# Substitutions in a minibinder against a bacterial anti-sigma factor antagonist

The starting design is a helical minibinder of 70 residues, and its target is a bacterial anti-sigma factor antagonist.

Target sequence: MEVDERKENGITILVLKGRLDSNTSDQFGEKLYSLIQAGENKLVLDLGGVDYISSAGLRVIIKSVKDLKRIDGQLCLCSMKDYIREIFDLSGIATILPIHPTLEESLHAL

Starting design: NDERDEREEERRFIALFLIIMALYDQMKEDDDFDDEITRRLLRTAKRSMIEFAERVDDDEAREAFLEFLQ

Predicted complex (target, then binder):
């Protein structure tokens, strides 16, 4: 899985490509934790390149929502394929963080 | 009642069910996930999966899913 990091106007953007599964989620989770511990409090995950997400990947996202809440930060997701979005809807995760169709909408919301 | 639509929806349900149930089992055993946000997610996921399972046309599959979700 590839992760491209950039910053715009105090917002940290992570563009993911590939699979967020049990083989990749630990390293991704460590990266998110590292950013949050460094004080990054406005994060956007662009999931447009994500083809698959497992329970391990979902756990990383839930934990990051909770970690950011502790520092009054915010996590948004954007650009998901329909079948990926359905997982977030049915798991209830869509109720605990904002999800937008595009990166631009997430940037405007923050 | 289109049989192709029913089989496609059933296959989609099974795939989503397995992902959500794996999440559910793992979160129940993890102390990092013993909090109110997590409990709310688990209740929401359970409700969503029950509603989805009730639409499964195969009686045996539907009953097995609903029994597991109790």

All structures and binding outcomes here are computed predictions, and none comes from an experiment.

The binder rests its first two helices against a largely helical surface. From helix 1, L16, I19, I20 and L23 cover target L58, I62, I87, L90 and S91, while R12 forms a salt bridge with target E86. From helix 2, I37 and L41 reach target I96, with L41 also meeting G92 and I93. The connecting loop lies over target K66.

Each mutant is compared with the parent sequence, meaning the best design so far.

## I37Q

Binder I37, in helix 2, lies against target K66, K69 and I96. Replacing it with glutamine is expected to leave affinity about the same, so the parent stays. Q37 keeps only the I96 contact, while binder D32 and F33 pick up target K63, which may compensate.

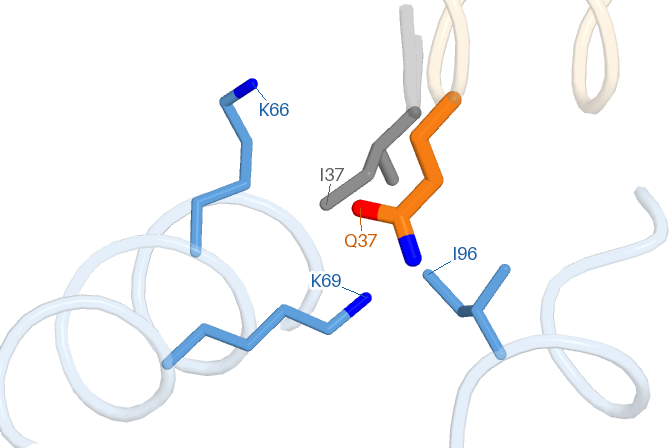
I37Q beside target K66, K69 and I96, with the old side chain gray, the new one orange and target residues blue. Each close-up shows one of several predicted models, with close polar atoms joined by dashes; a bond that most other predictions lack is treated as absent in the text.

## I20K+F33Y+R40H

In the binder, I20 touches target S91, loop residue F33 covers target R59, I62 and K66, and R40 grazes target T95 and I96. This mutant is expected to reduce affinity and is dropped. It cannot be placed reliably on the target. Burying a lysine at position 20 could be costly, but the three effects cannot be separated.

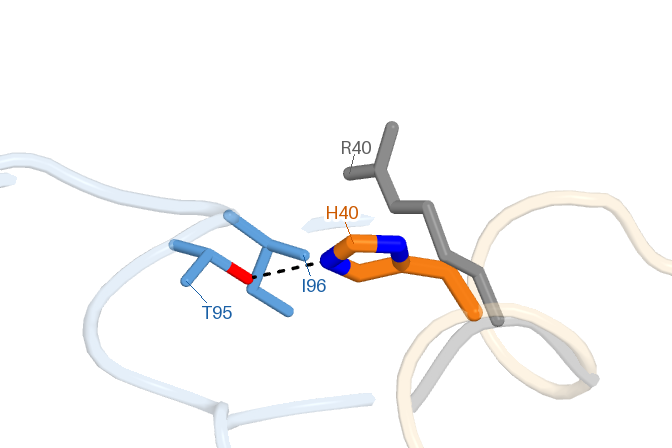
R40H with target T95 and I96.

## R12H+M27Y+I37Y

These substitutions replace the binder's R12 salt bridge to target E86, its M27 contact with target I62, and I37 beside target K66, K69 and I96. Together they are expected to reduce affinity, and the parent is kept. The binding mode becomes uncertain, so lost charge and crowding by the tyrosines are only possible explanations.

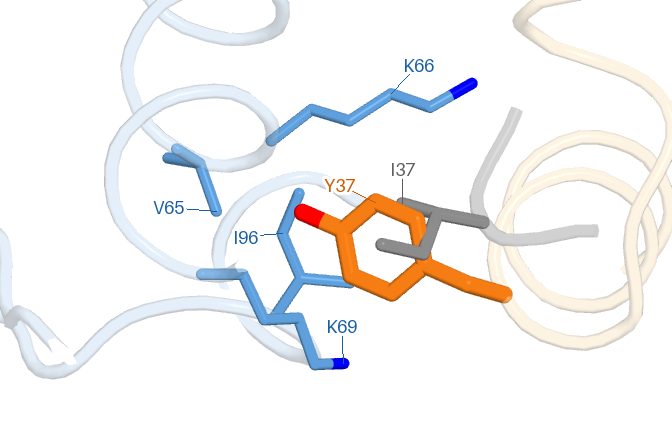
I37Y among target V65, K66, K69 and I96.

## L23F+F33Y+L41Q

Binder L23, F33 and L41 surround target I62, with L23 also reaching target L58 and L41 target I93. The expected result is reduced affinity, and the mutant is set aside. Again no dependable complex emerges. Enlarging one leucine and making the other polar may disrupt this hydrophobic cluster, though F33Y could also contribute.

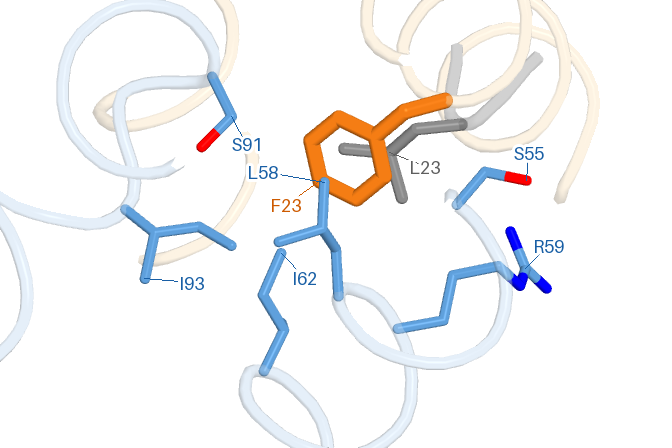
L23F near target L58, R59 and I62.

## A45D

Binder A45 in helix 2 sits against target S91. With aspartate here, expected affinity is essentially unchanged, and the parent stands. D45 makes no lasting contact and the binder shifts: R11 takes over the salt bridge to target E86, and A15 meets target L90. The charge seems to be accommodated by repositioning.

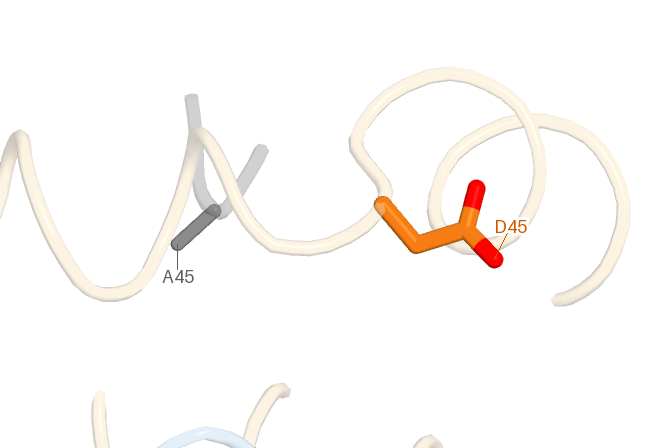
A45D, with the old binder overlaid on the new pose and no target residue close enough to draw.

## A64R

Binder A64 belongs to helix 3 and has no consistent contact with the target. Arginine here is expected to enhance affinity greatly, and this mutant becomes the parent sequence.

R64 also stays out of the interface, but binder F13 and F17 now meet target L90, and I19 meets target S55. The effect is presumably indirect, perhaps through how the helices settle together, but the contacts do not reveal its cause.

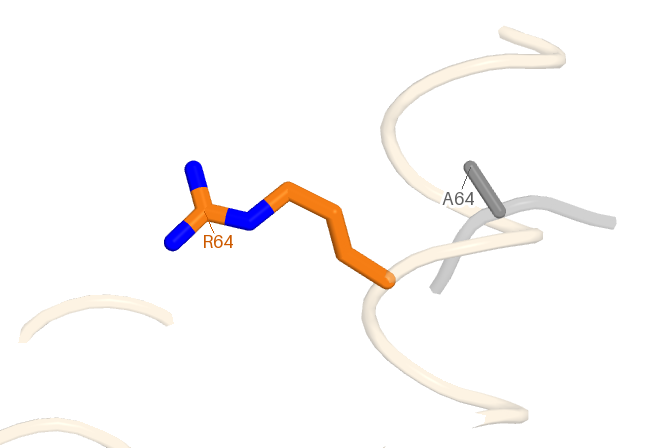
A64R, with the old binder superimposed on the new pose and no target residue near enough to show.

## D35P

In the binder's loop, D35 forms a salt bridge with target K66. Proline is expected to reduce affinity sharply and is rejected. P35 does not engage the target, and binder I37 and T38 lose K66 too. Removing the charge while constraining the backbone probably disturbs the whole arrangement around that lysine.

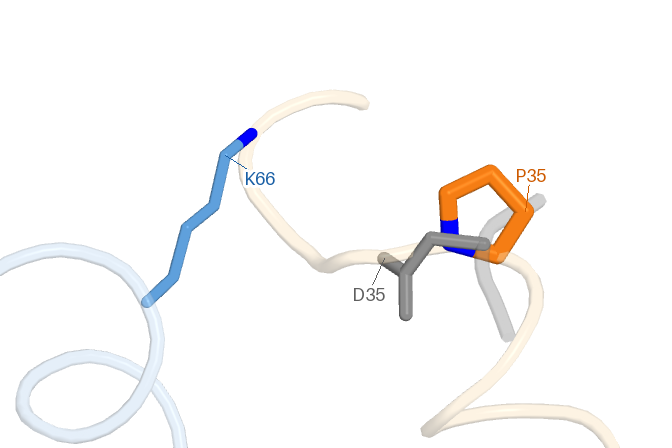
D35P with target K66.

## F17L+D32T+T38S

In the current parent, F17 touches target L90, D32 pairs with target R59, and T38 hydrogen-bonds to target K66. The combination is expected to reduce affinity greatly, so it is discarded. L17 no longer reaches L90, and T32 loses the salt bridge and only brushes K66, although S38 keeps its hydrogen bond. Lost nonpolar contact and lost charge may both matter.

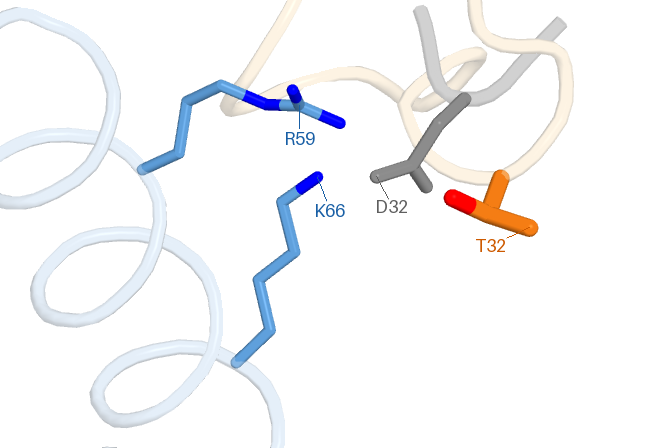
D32T with target R59 and K66.

## A45S

This substitution adds a hydroxyl to binder A45, next to target S91. A large reduction in affinity is expected, and alanine stays. S45 gains a hydrogen bond to the backbone of target L90, but binder F13 and F17 lose hold of that leucine. The new bond apparently comes at the expense of helix 1. A45D was tolerated in the earlier parent with a shifted pose, so polarity alone is not a sufficient explanation.

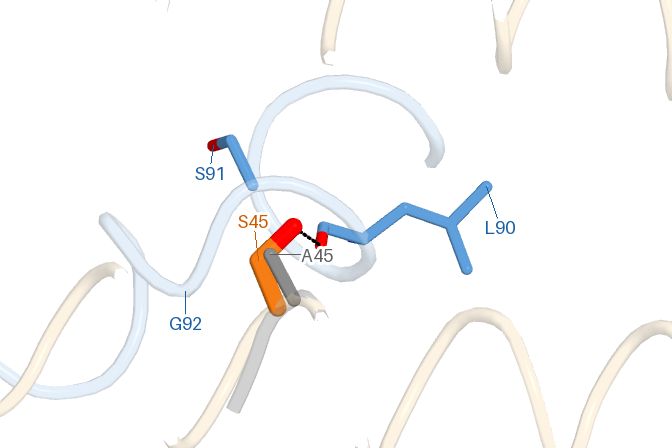
A45S beside target L90, S91 and G92.

## L16K+I19L+L41I

Binder L16 touches target I87 and L90, I19 touches target S54, S55 and I87, and L41 touches target I62, G92, I93 and I96. This mutant is expected to enhance affinity substantially and becomes the new parent, with A64R retained.

K16 keeps the leucine's contacts and takes over the salt bridge to target E86 from binder R12. Lysine plausibly suits this spot because its hydrocarbon stem covers nonpolar surface while its tip reaches the acid. L19 now meets target S54 and L58, and I41 keeps the same neighbors. No substitution is tested alone, so the credit is shared.

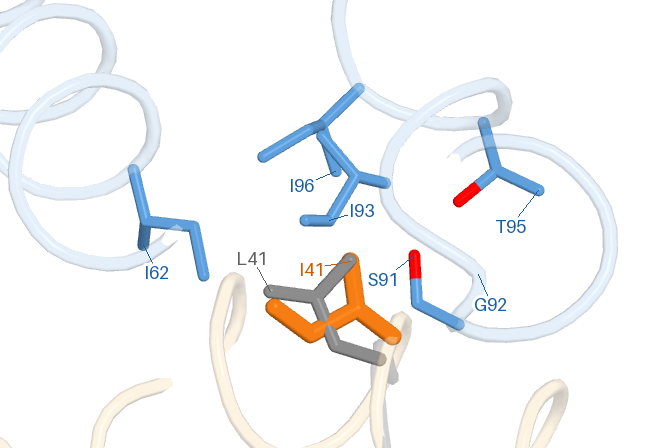
L41I among target I62, G92, I93 and I96.

## T38S

Binder T38, early in helix 2, hydrogen-bonds to target K66. On its own, serine is expected to reduce affinity, so threonine is retained. The hydrogen bond survives, but binder D32 no longer lies snugly against K66. Threonine's methyl group may help organize this corner.

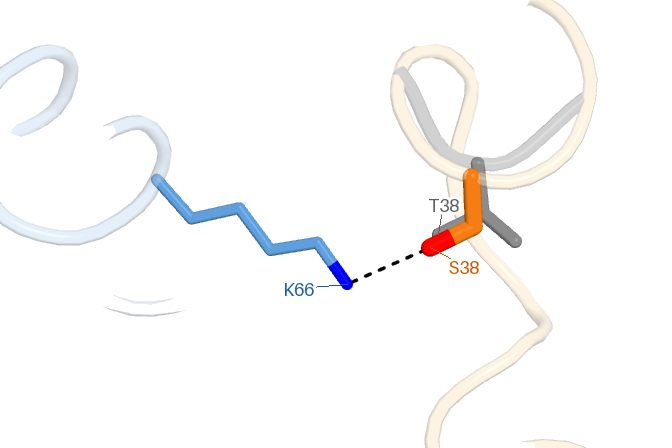
T38S with target K66.

## K28E+I41V+A45S

Binder K28 lies off the interface, I41 touches target I62, G92, I93 and I96, and A45 adjoins target S91. Changing all three is expected to reduce affinity markedly, leaving the parent in place. E28 remains unengaged, and the shorter V41 reaches only I96. Binder F13 and F17 lose target L90, as with A45S alone, so valine need not be the main cause.

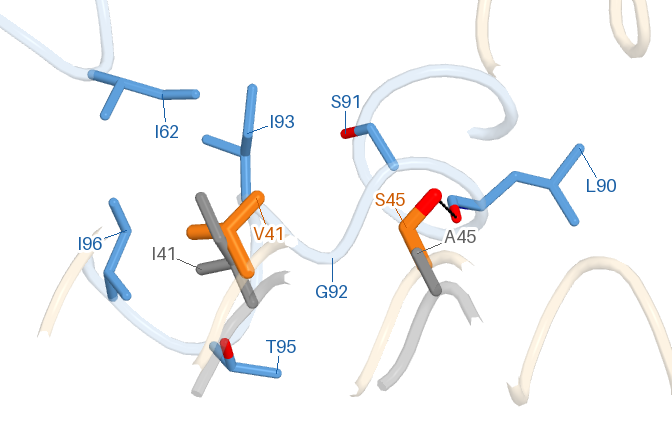
I41V and A45S near target I62, S91, I93 and I96.

## E9R

Binder E9, in helix 1, makes no persistent target contact. Reversing its charge is expected to have little effect on affinity and is not carried forward. R9 finds no partner either, which probably explains the indifference.

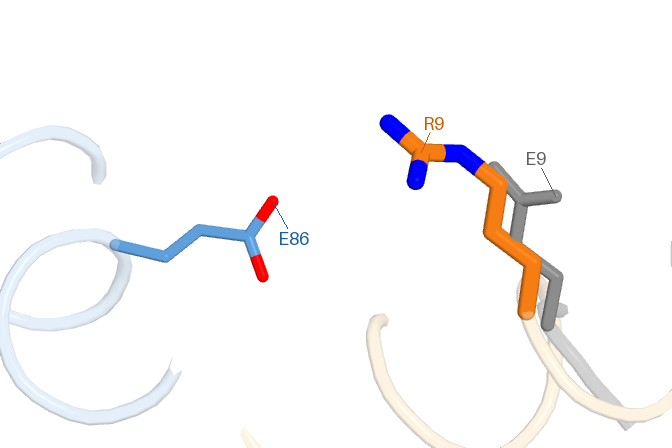
E9R with target E86.

## Q26E

Binder Q26, late in helix 1, hydrogen-bonds to target S55. Glutamate is expected to reduce affinity greatly and is not adopted. E26 keeps that bond and adds a salt bridge to target R59, yet binder F13 and F17 come away from target L90. The new attraction may pull helix 1 out of its favored position.

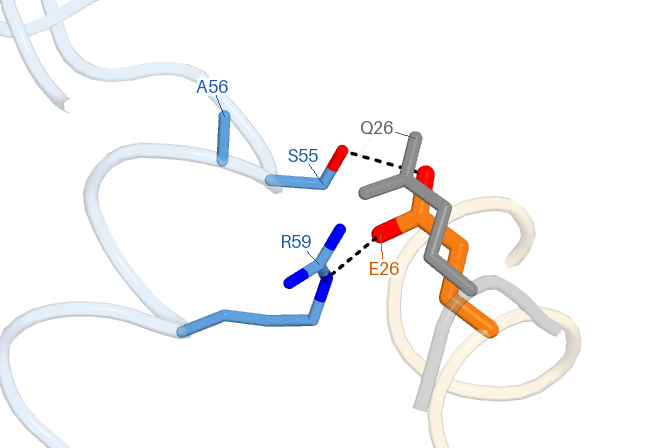
Q26E with target S55, A56 and R59.

## S48N

Binder S48 in helix 2 rests against target L90. Asparagine is expected to give similar affinity, so the parent is unchanged. N48 keeps the contact and hydrogen-bonds to the backbone of target D89 and L90. These bonds may merely replace ones made with water.

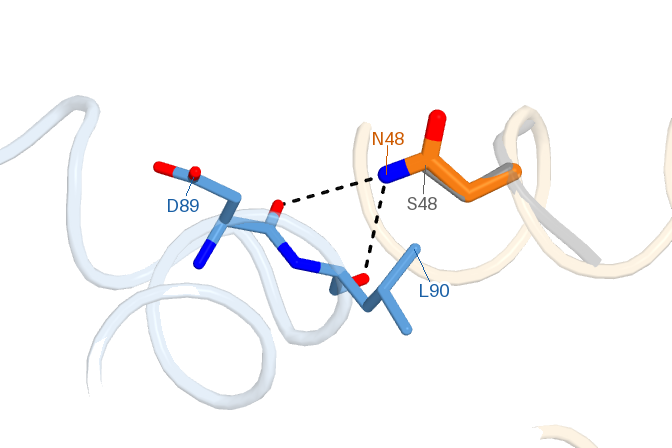
S48N beside target D89 and L90.

## L19I+D32T+I41V

Binder L19 meets target S54 and L58, D32 now forms salt bridges with target K66 and R70, and I41 sits among target I62, G92, I93 and I96. The mutant is expected to reduce affinity steeply and is dropped. I19 trades L58 for target Y52 and I87, T32 loses its salt bridges, and V41 loses G92. Binder F13 also leaves target E86 and L90. Any of these losses could contribute.

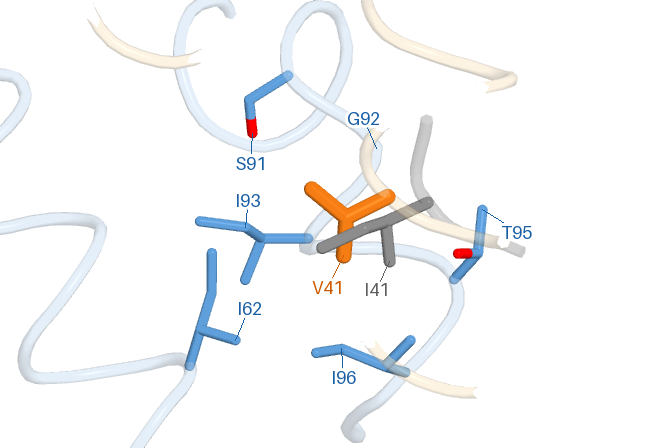
I41V among target I62, G92, I93 and I96.

## L23N+T38Y+A45S

Binder L23 spans target S55, L58, R59 and I62, while T38 bonds to target K66 and A45 touches target S91. Here the expectation is greatly reduced affinity, and the parent is kept. N23 retains only L58, and Y38 leans on I62 and K66 without the hydrogen bond. S45 bonds to the S91 backbone, while binder F13 and K16 lose target L90. Weaker hydrophobic coverage is a likely cause, though no single substitution can be blamed.

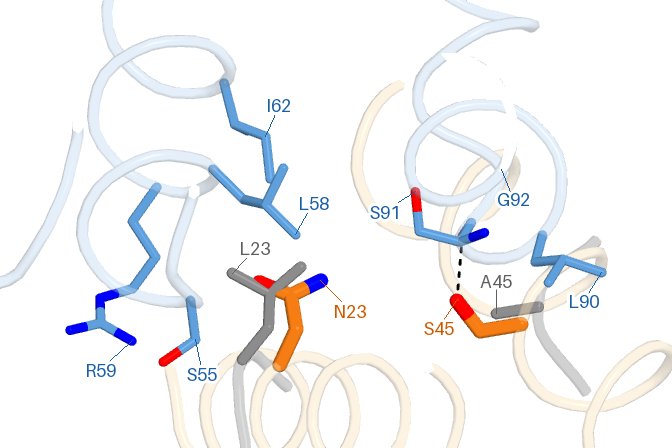
L23N and A45S near target L58, R59, I62, L90 and S91.

## The final design and what this target favors

The best design carries L16K+I19L+L41I+A64R. It has a confidently modelled interface and is expected to enhance affinity greatly over the start.

Final design: NDERDEREEERRFIAKFLLIMALYDQMKEDDDFDDEITRRILRTAKRSMIEFAERVDDDEARERFLEFLQ

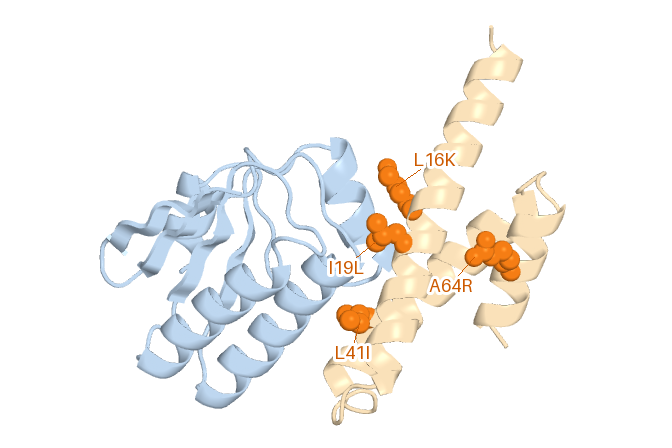
The final complex, with the target pale blue, the binder pale orange and the side chains that differ from the start as orange spheres.

The predictions favor nonpolar coverage of two target patches. Binder F13, F17 and I20 gather around target L90, while L19, L23, M27 and I41 cover the surface formed by target L58, I62, I93 and I96. Loss of the phenylalanine contacts with L90 accompanies most of the large predicted setbacks.

Around these patches, the favored binder has lysine at 16 for target E86, neutral glutamine at 26 for target S55, and aspartates at 30, 32 and 35 for target R59, K66 and R70. Threonine at 38 and alanine at 45 complete the fit. Arginine at 64 is favored despite lying outside the interface, while positions 9, 37 and 48 show some tolerance.

The predictions argue against proline at 35, serine at 38 or 45, glutamate at 26, and combinations that shrink or add polarity to 23 and 41. Above all, they disfavor gaining a hydrogen bond or salt bridge at the cost of hydrophobic contact elsewhere.